A methionine on a helix of the target, a DUF4180 domain-containing protein from Bacillota, sits beside a glutamate and sets the character of this largely helical site: greasy side chains among charged ones.

Target sequence: MNYRVVNKNNVKYIEFASEAWKLSSEQDVVDCISICMEKDIYTIIFPSKVLSEDFFNLKTRLAGMALQKFINYHVKVAVIIEDEEQYNDRFKEMIMEANKGNNFRTFKNIQEAEIWISKL

Starting antibody Fv: VH: QITLKESGPTLVKPTQTLTLTCTFSGFSFSKPRVYISWIRQPPGKALEWLASIYWTGRKVNNPSLKSRLTVTKDTSKNQVVLTMTNMDPVDTATYYCARFPLFISLLGNEVVWGQGTLVTVSS VL: DIQMTQSPSSLSTSVGDRVTITCRASQGIYKYLAWYQQKPGKAPKLLIYAADKLQSGVASRFSGSGSGTDFTFTISSLQPEDVATYFCQQLFSPYLTFGQGTKLEIK

Computed backbone of the complex, before any changes:
């Protein structure tokens, strides 16, 4: 699992990298929360490449469990999705609903995510 | 083998501060992904979670009691300490410390309860 | 917080009978549910974890099922030593909560 701590002016978050690792299980979700606890930083950015096919397939219930776990542990999450059209309709509907809240949001680029994080 | 044991006074007067110590052995609290919780049970009643402390030192208190609760750890002594202020007779209960994992797949292997200690609050 | 509603509150039945106890969570907890047995003066004993996994050293007559919000605990054939209080616990949230318990007796 590759990640880095980003600390800019008013923005602090943990950014995960997609190289040899994907968020694909409940254990991965708990590992992300554990890193937040260890770094005392409760804001995450995921590039979409870090998220597994199981995450995007809502029948696995991985995305739903992940969102609720992050909410319960007070972790704010941004996902960078450059092209939403590649995802199925059920996932897009989940994203539309999540984007109405202030806990889990999607953005086209990291700059937009950082603006959101700066207002938290 | 992994053990947890509660210690402290068994009788306190109303308004006094209760201090309980959970002493554990058989594991290092610096290992990630476990936490120790304080849980109480009034005679004949349901269990009530009070507070947890994580391997990182992060703590979470029951919101209904949070102003009364302090939980700390001393890793060098293998201890977790609960302090509860302004005790009242309704706080009479058996107090447990217990260890829980964050992972659902490890829950059975990582769950350990202390034997409990009865604390009576009376004049 | 996540409330756990357990039913029934008490149960009196005969040796050899099938016992069923339910817990309902006020919101989805996936399989983050444990079942405990507690005898008077003793600490809780873990029987079932992850909703349906039998703890090591626990008799096979005990079982659990469910996910999400609705969970069931079963004793397939009640034995005299099973007289105890049984309760569920959710561990999905950092704010741990317990069912109020079911007192099981033999009539």
């Amino acid at each position: 699992m590759n990640y880095r701590v980003v600390n800019k002016n008013n923005v602090k978050y943990i950014e995960f990298a997609s190289e040899a690792w994907k968020l694909s299980s409940e254990q991965d979700v708990v590992d992300c929360i554990s890193i937040c606890m260890e770094k005392d930083i409760y804001t995450i950015i995921f590039p979409s490449k870090v998220l597994s096919e199981d995450f995007f397939n809502l029948k696995t219930r991985l995305a739903g469990m992940a969102l609720q776990k992050f909410i319960n542990y007070h972790v704010k999450v941004a996902v960078i999705i450059e092209d939403e059209e590649q995802y199925n309709d059920r996932f897009k509907e989940m994203i539309m609903e999540a984007n109405k809240g202030n806990n889990f949001r999607t953005f086209k680029n990291i700059q937009e995510a950082e603006i959101w994080i700066s207002k938290l | 083998q992994i053990t947890l044991k509660e210690s402290g006074p068994t009788l306190v007067k109303p308004t006094q501060t209760l201090t309980l110590t959970c002493t554990f052995s058989g594991f290092s609290f610096s290992k990630p992904r476990v936490y120790i919780s304080w849980i109480r049970q009034p005679p004949g009643k349901a269990l009530e979670w009070l507070a947890s402390i994580y391997w990182t030192g992060r703590k979470v208190n029951n919101p209904s009691l949070k102003s009364r609760l302090t939980v700390t750890k001393d890793t060098s002594k293998n201890q977790v300490v609960l302090t509860m202020t302004n005790m009242d007779p309704v706080d009479t209960a058996t107090y447990y410390c217990a260890r829980f994992p964050l992972f659902i797949s490890l829950l059975g292997n990582e769950v350990v309860w202390g034997q409990g200690t009865l604390v009576t609050v009376s004049s | 917080d996540i409330q756990m509603t357990q039913s029934p509150s008490s149960l009196s039945t005969s040796v050899g009978d099938r016992v069923t106890i339910t817990c309902r969570a006020s919101q989805g907890i996936y399989k983050y549910l444990a079942w405990y047995q507690q005898k008077p003066g003793k600490a809780p004993k873990l029987l079932i974890y992850a909703a349906d996994k039998l703890q090591s050293g626990v008799a096979s007559r005990f079982s659990g099922s469910g996910s999400g919000t609705d969970f069931t605990f079963t004793i397939s054939s009640l034995q005299p030593e099973d007289v105890a209080t049984y309760f569920c616990q959710q561990l999905f949230s950092p704010y741990l909560t317990f069912g109020q318990g079911t007192k099981l007796e033999i009539k």

No experiment stands behind the structures or outcomes here; all are computed predictions. HC and LC mark the binder's heavy and light chains, each numbered sequentially and not by an antibody scheme. Each variant is compared with the parent, the best design so far, which is kept unless a variant improves on it.

## Variant 1: HC L102->E

In CDR-H3, HC L102 rests against target V30 and Y73. Does a glutamate here disrupt association with the target?

Prediction: Yes, modelled association is disrupted. The glutamate keeps the V30 contact and hydrogen-bonds to target S34, but leaves Y73. Hydrogen bonds from HC W55 to target E38 and from LC Y30 to the target G64 backbone also disappear. The new bond probably cannot repay the cost of putting a charge against a nonpolar patch.

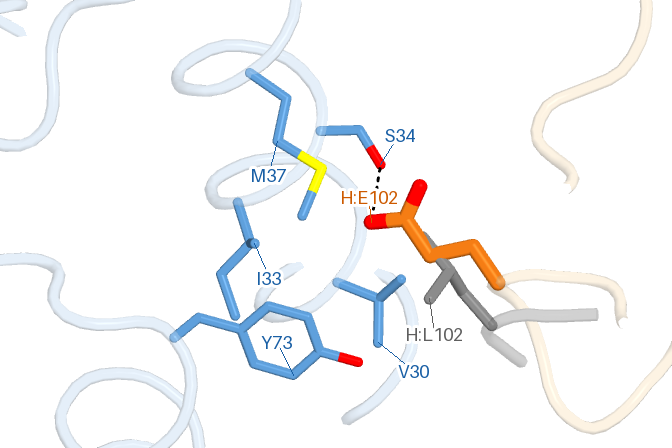
HC L102->E, with the old side chain gray, the new one orange, and target residues including V30, S34 and Y73 blue. The close-ups each come from a single predicted structure, whose polar contacts are dashed; the description keeps to bonds found in a majority of the models.

## Variant 2: HC R58->K

HC R58, in CDR-H2, lies against target Y42. Gain, loss or no change from lysine?

Prediction: A gain in computed binding, and this variant becomes the parent. Lysine keeps the positive charge and the Y42 contact, while LC Y30 loses its hydrogen bond to the target G64 backbone. These contacts do not explain the improvement.

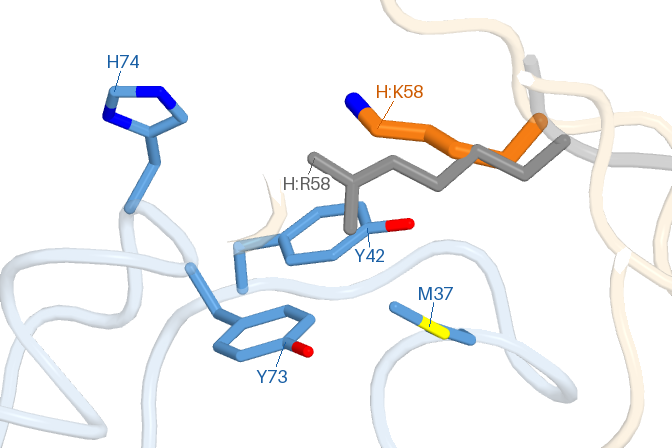
HC R58->K near target M37, Y42, Y73 and H74.

## Variant 3: HC R33->S

HC R33, in CDR-H1, forms a salt bridge with target D31 and touches target S34. Is the serine variant predicted to be the better binder?

Prediction: No, predicted worse. Serine only grazes S34, and the salt bridge is gone. A short, neutral side chain apparently cannot replace arginine's reach and charge.

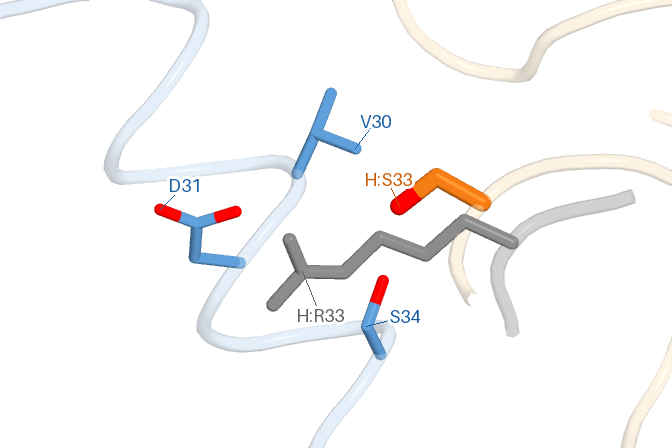
HC R33->S with target V30, D31 and S34.

## Variant 4: HC T56->F

HC T56, in CDR-H2, sits against target M37 and E38. Does phenylalanine disrupt association?

Prediction: Yes, predicted association is severely disrupted. The ring meets the same residues, but neighbouring HC W55 loses its packing on both and its hydrogen bond to E38. New polar links, from HC K58 to target D40 and Y42 and from the HC I104 backbone to target E26, do not compensate. The added bulk probably crowds the tryptophan out.

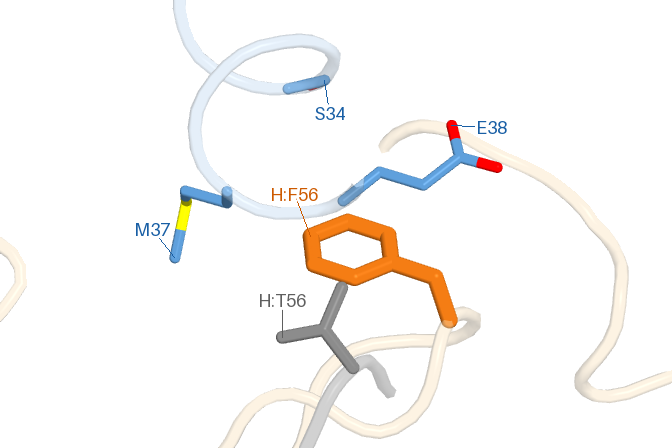
HC T56->F beside target S34, M37 and E38.

## Variant 5: HC L102->V

In the current parent, HC L102 contacts target V30. Gain, loss or no change from the smaller valine?

Prediction: A loss in expected binding. Valine still touches V30, so the contacts offer no clear cause. Nonpolar character alone seems insufficient, and leucine's length or shape may fill the space better.

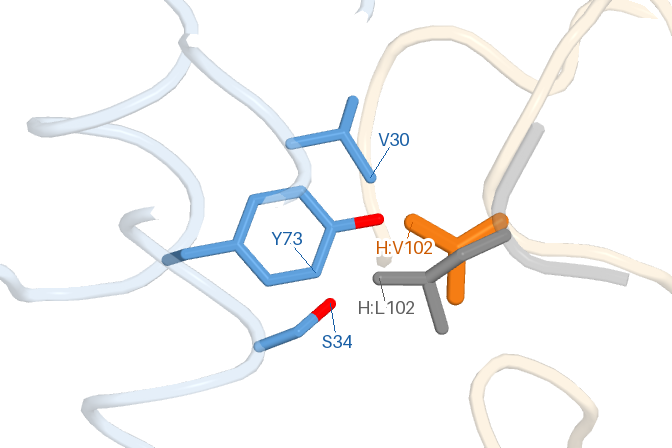
HC L102->V with target V30, S34 and Y73.

## Variant 6: HC R33->G

HC R33 pairs with target D31 and leans on target S34. Is a glycine variant, with no side chain, predicted to bind better?

Prediction: No, predicted worse. Glycine makes no lasting contact with the target, although LC Y30 regains its bond to the target G64 backbone. As with serine, the missing salt bridge is the likely cost.

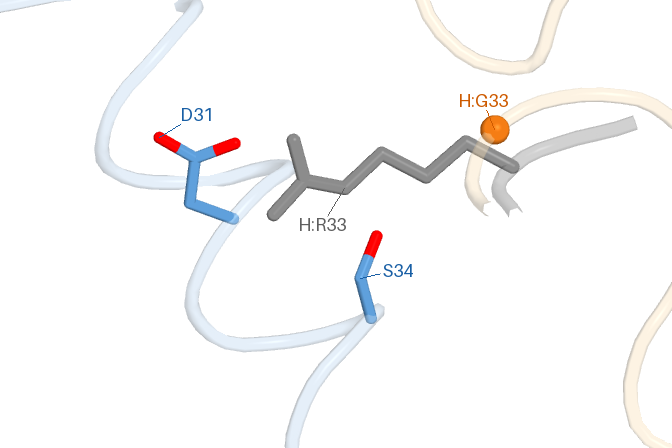
HC R33->G near target D31 and S34.

## Variant 7: HC T56->W

This mutation puts tryptophan where HC T56 meets target M37 and E38. Does it disrupt association?

Prediction: Yes, modelled association is far weaker. The new residue touches both and hydrogen-bonds to the M37 backbone. HC K58 gains polar links to target D40 and Y42, and LC Y30 to the target G64 backbone. Yet HC W55 again loses its hold on M37 and E38, which suggests that large rings here displace a more valuable neighbour.

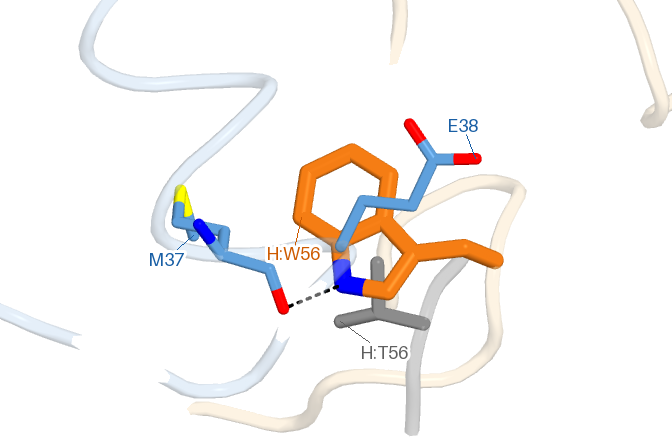
HC T56->W beside target M37 and E38.

## Variant 8: LC F92->A

LC F92, in CDR-L3, lies across target M65, Q68 and K69, and its backbone hydrogen-bonds to K69. Gain, loss or no change from alanine?

Prediction: A large loss in computed binding. Those contacts give way to a backbone hydrogen bond with target N72. HC W55 stops packing against target M37 and E38, and LC Y30 loses its bond to the target M65 backbone. Meanwhile HC K58, LC G28 and LC S93 pick up target D40, Q68 and N72, respectively. Such widespread change suggests that the ring helps seat the whole Fv.

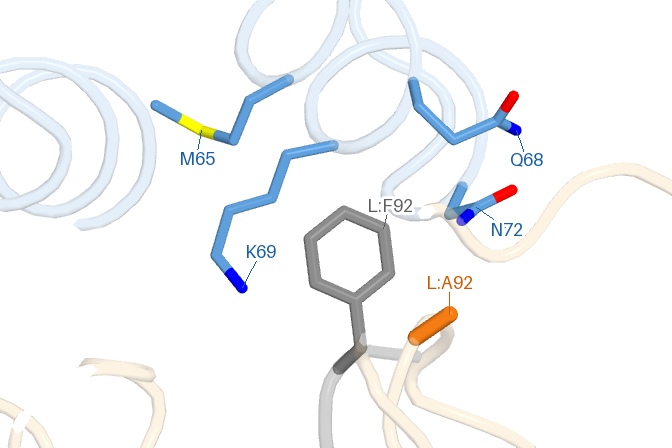
LC F92->A with target M65, Q68, K69 and N72.

## Variant 9: LC Y32->W

LC Y32, in CDR-L1, hydrogen-bonds to target E26 and packs against it and target K69. Is the tryptophan variant predicted to be the better binder?

Prediction: Yes, predicted better, and the mutation joins HC R58->K in the parent. Tryptophan preserves those interactions and also reaches target V30. The indole probably suits this spot because it still donates a hydrogen bond while covering more nonpolar surface.

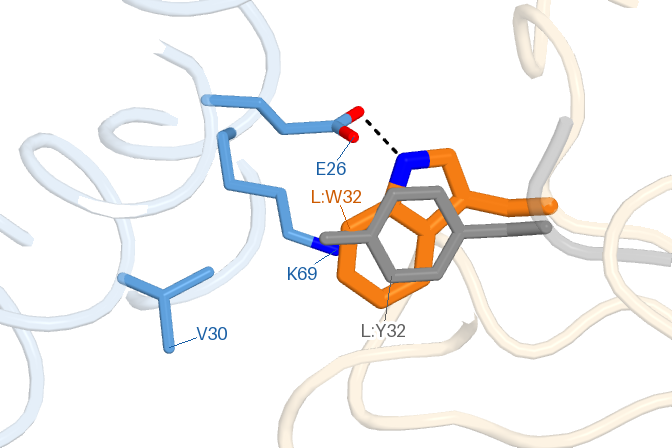
LC Y32->W near target E26, V30 and K69.

## Variant 10: HC F103->N

HC F103, in CDR-H3, covers target E26, Q27 and V30. Does asparagine disrupt association?

Prediction: No, predicted association is essentially unaffected, and the parent stays. Asparagine leaves E26, keeps V30 and hydrogen-bonds to Q27. The polar bond may offset the reduced packing.

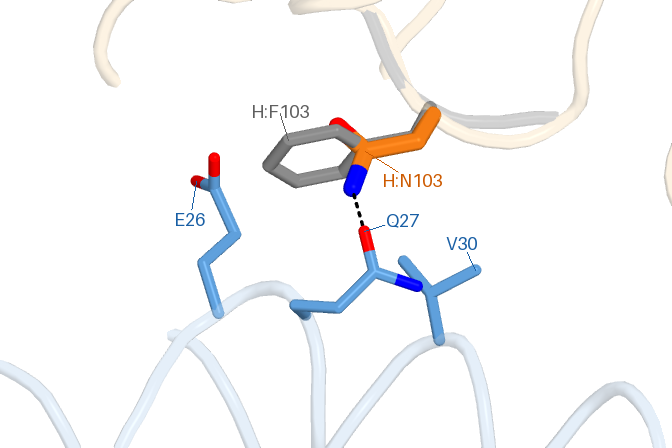
HC F103->N with target E26, Q27 and V30.

## Variant 11: LC Y95->R

LC Y95, in CDR-L3, hydrogen-bonds to target H74. Gain, loss or no change from arginine?

Prediction: No appreciable change in expected binding. Arginine finds no stable partner on the target, so the bond to H74 appears to contribute little.

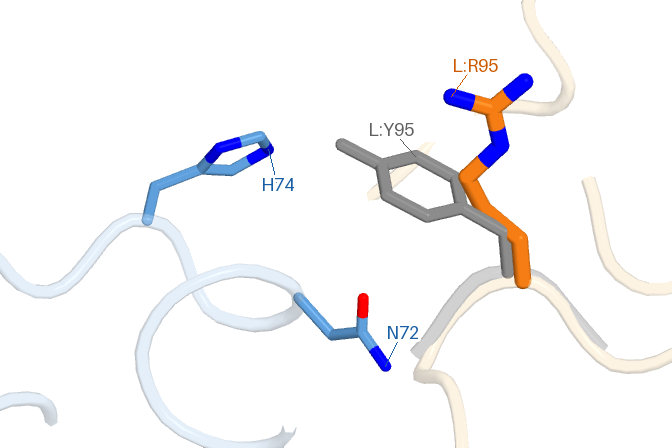
LC Y95->R near target N72 and H74.

## Variant 12: HC F103->R

Here arginine replaces the HC F103 ring that lies on target E26, Q27 and V30. Is this variant predicted to bind better?

Prediction: No, predicted comparable. Arginine retains the Q27 and V30 contacts, gives up E26 and forms a salt bridge with target D31. That bridge may only balance the lost packing and the cost of stripping water from a charge.

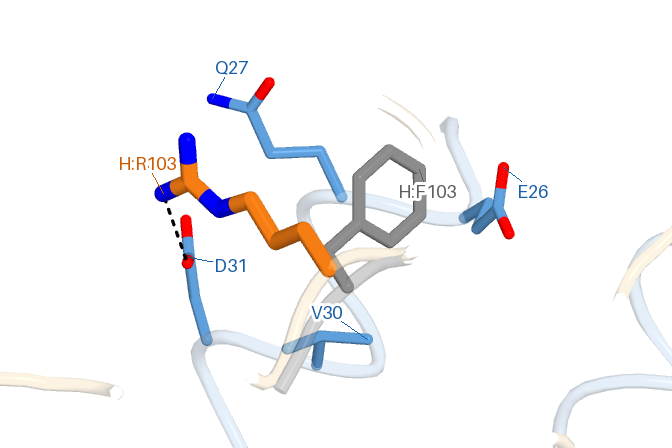
HC F103->R with target E26, Q27, V30 and D31.

## Variant 13: HC L102->Y

HC L102 touches target V30 and Y73 in this parent. Does the larger tyrosine disrupt association?

Prediction: Yes, computed association is strongly disrupted. Tyrosine keeps both contacts, extends to target S34 and M37, and hydrogen-bonds to the V30 backbone. Target E38 gains a salt bridge with HC R33 but loses its hydrogen bond with HC W55. Despite touching more of the target, the ring is probably too large to fit without disturbing its surroundings.

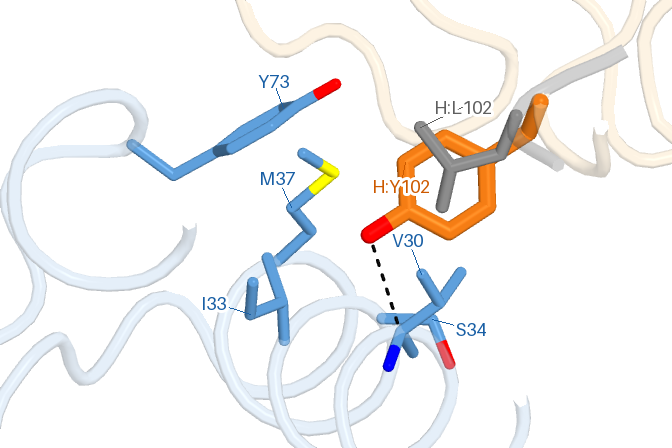
HC L102->Y among target V30, S34, M37 and Y73.

## Variant 14: LC F92->V

LC F92 spans target M65, Q68 and K69, with a backbone bond to the lysine. Gain, loss or no change from valine?

Prediction: A large loss in predicted binding. The modelled placement of the binder is too uncertain for its contacts to be read. Taken with alanine, the result suggests that a small nonpolar side chain cannot replace the broad ring.

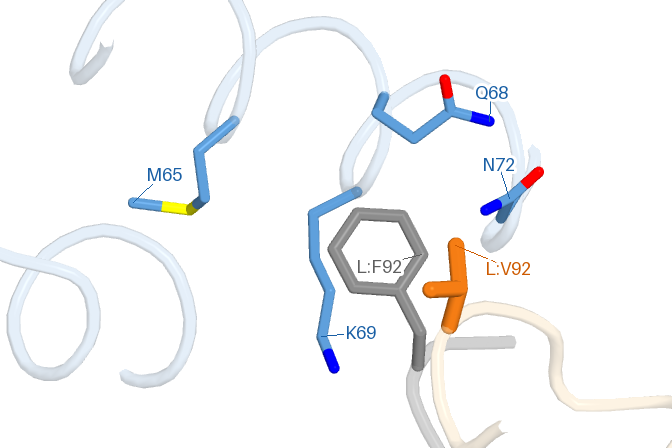
LC F92->V with target M65, Q68, K69 and N72.

## Variant 15: HC F103->L

HC F103 rests on target E26, Q27 and V30. Is the leucine variant predicted to be the better binder?

Prediction: Yes, predicted better, and it becomes the parent. Leucine touches the same residues, so the contacts alone do not explain the gain. Its branched, nonpolar side chain may fit this helix more comfortably than the ring or the polar replacements.

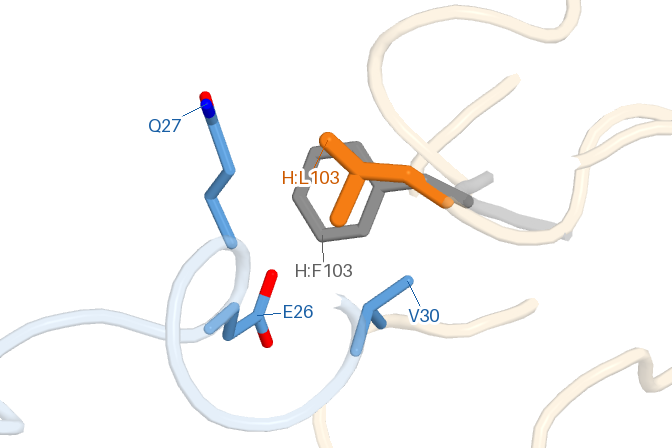
HC F103->L beside target E26, Q27 and V30.

## Variant 16: LC Y95->V

LC Y95 still hydrogen-bonds to target H74. Does valine disrupt association?

Prediction: No, modelled association is about the same, and the parent is kept. Like arginine, valine has no persistent target contact, which supports the inference that this hydrogen bond is dispensable.

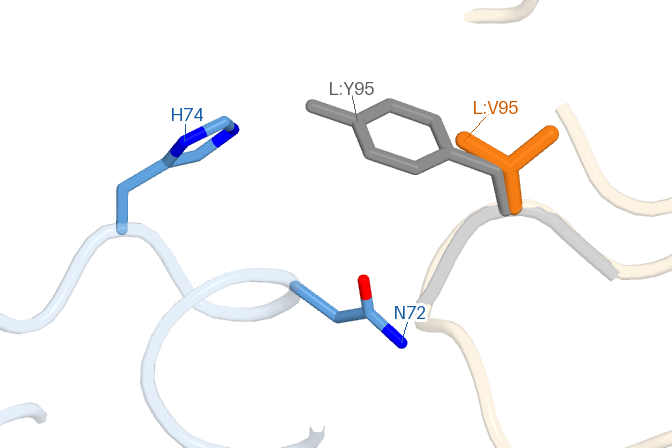
LC Y95->V near target N72 and H74.

## What the predictions favor

The best design is variant 15, which carries HC R58->K, HC F103->L and LC Y32->W. It is predicted to bind far better than the starting Fv, and its interface is modelled with confidence.

Final sequence: VH: QITLKESGPTLVKPTQTLTLTCTFSGFSFSKPRVYISWIRQPPGKALEWLASIYWTGKKVNNPSLKSRLTVTKDTSKNQVVLTMTNMDPVDTATYYCARFPLLISLLGNEVVWGQGTLVTVSS VL: DIQMTQSPSSLSTSVGDRVTITCRASQGIYKWLAWYQQKPGKAPKLLIYAADKLQSGVASRFSGSGSGTDFTFTISSLQPEDVATYFCQQLFSPYLTFGQGTKLEIK

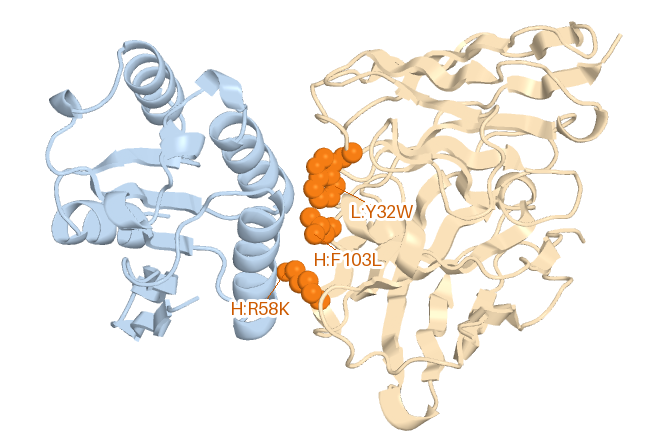
The whole final complex, with the target pale blue, the binder pale orange and the side chains that differ from the start as orange spheres.

The predictions favor a binder that covers target V30 with well-fitted hydrophobic side chains. HC 102 prefers leucine to a shorter, bulkier or acidic residue. HC 103 tolerates polar and positive side chains but does best with leucine. At LC 32, tryptophan reaches V30 while keeping a hydrogen bond to target E26.

Around that patch, the interface appears to rest on the LC F92 ring across target M65, Q68 and K69, the long, positive HC R33 opposite target D31, and HC W55 on target M37 and E38. The role of HC W55 is inferred only from mutations elsewhere. Lysine is favored over arginine at HC 58, beside target Y42, while LC 95 accepts quite different side chains.

The predictions argue against shrinking LC F92 or HC R33, and against large rings at HC 56 or HC 102, where new contacts come at the expense of those made by HC W55.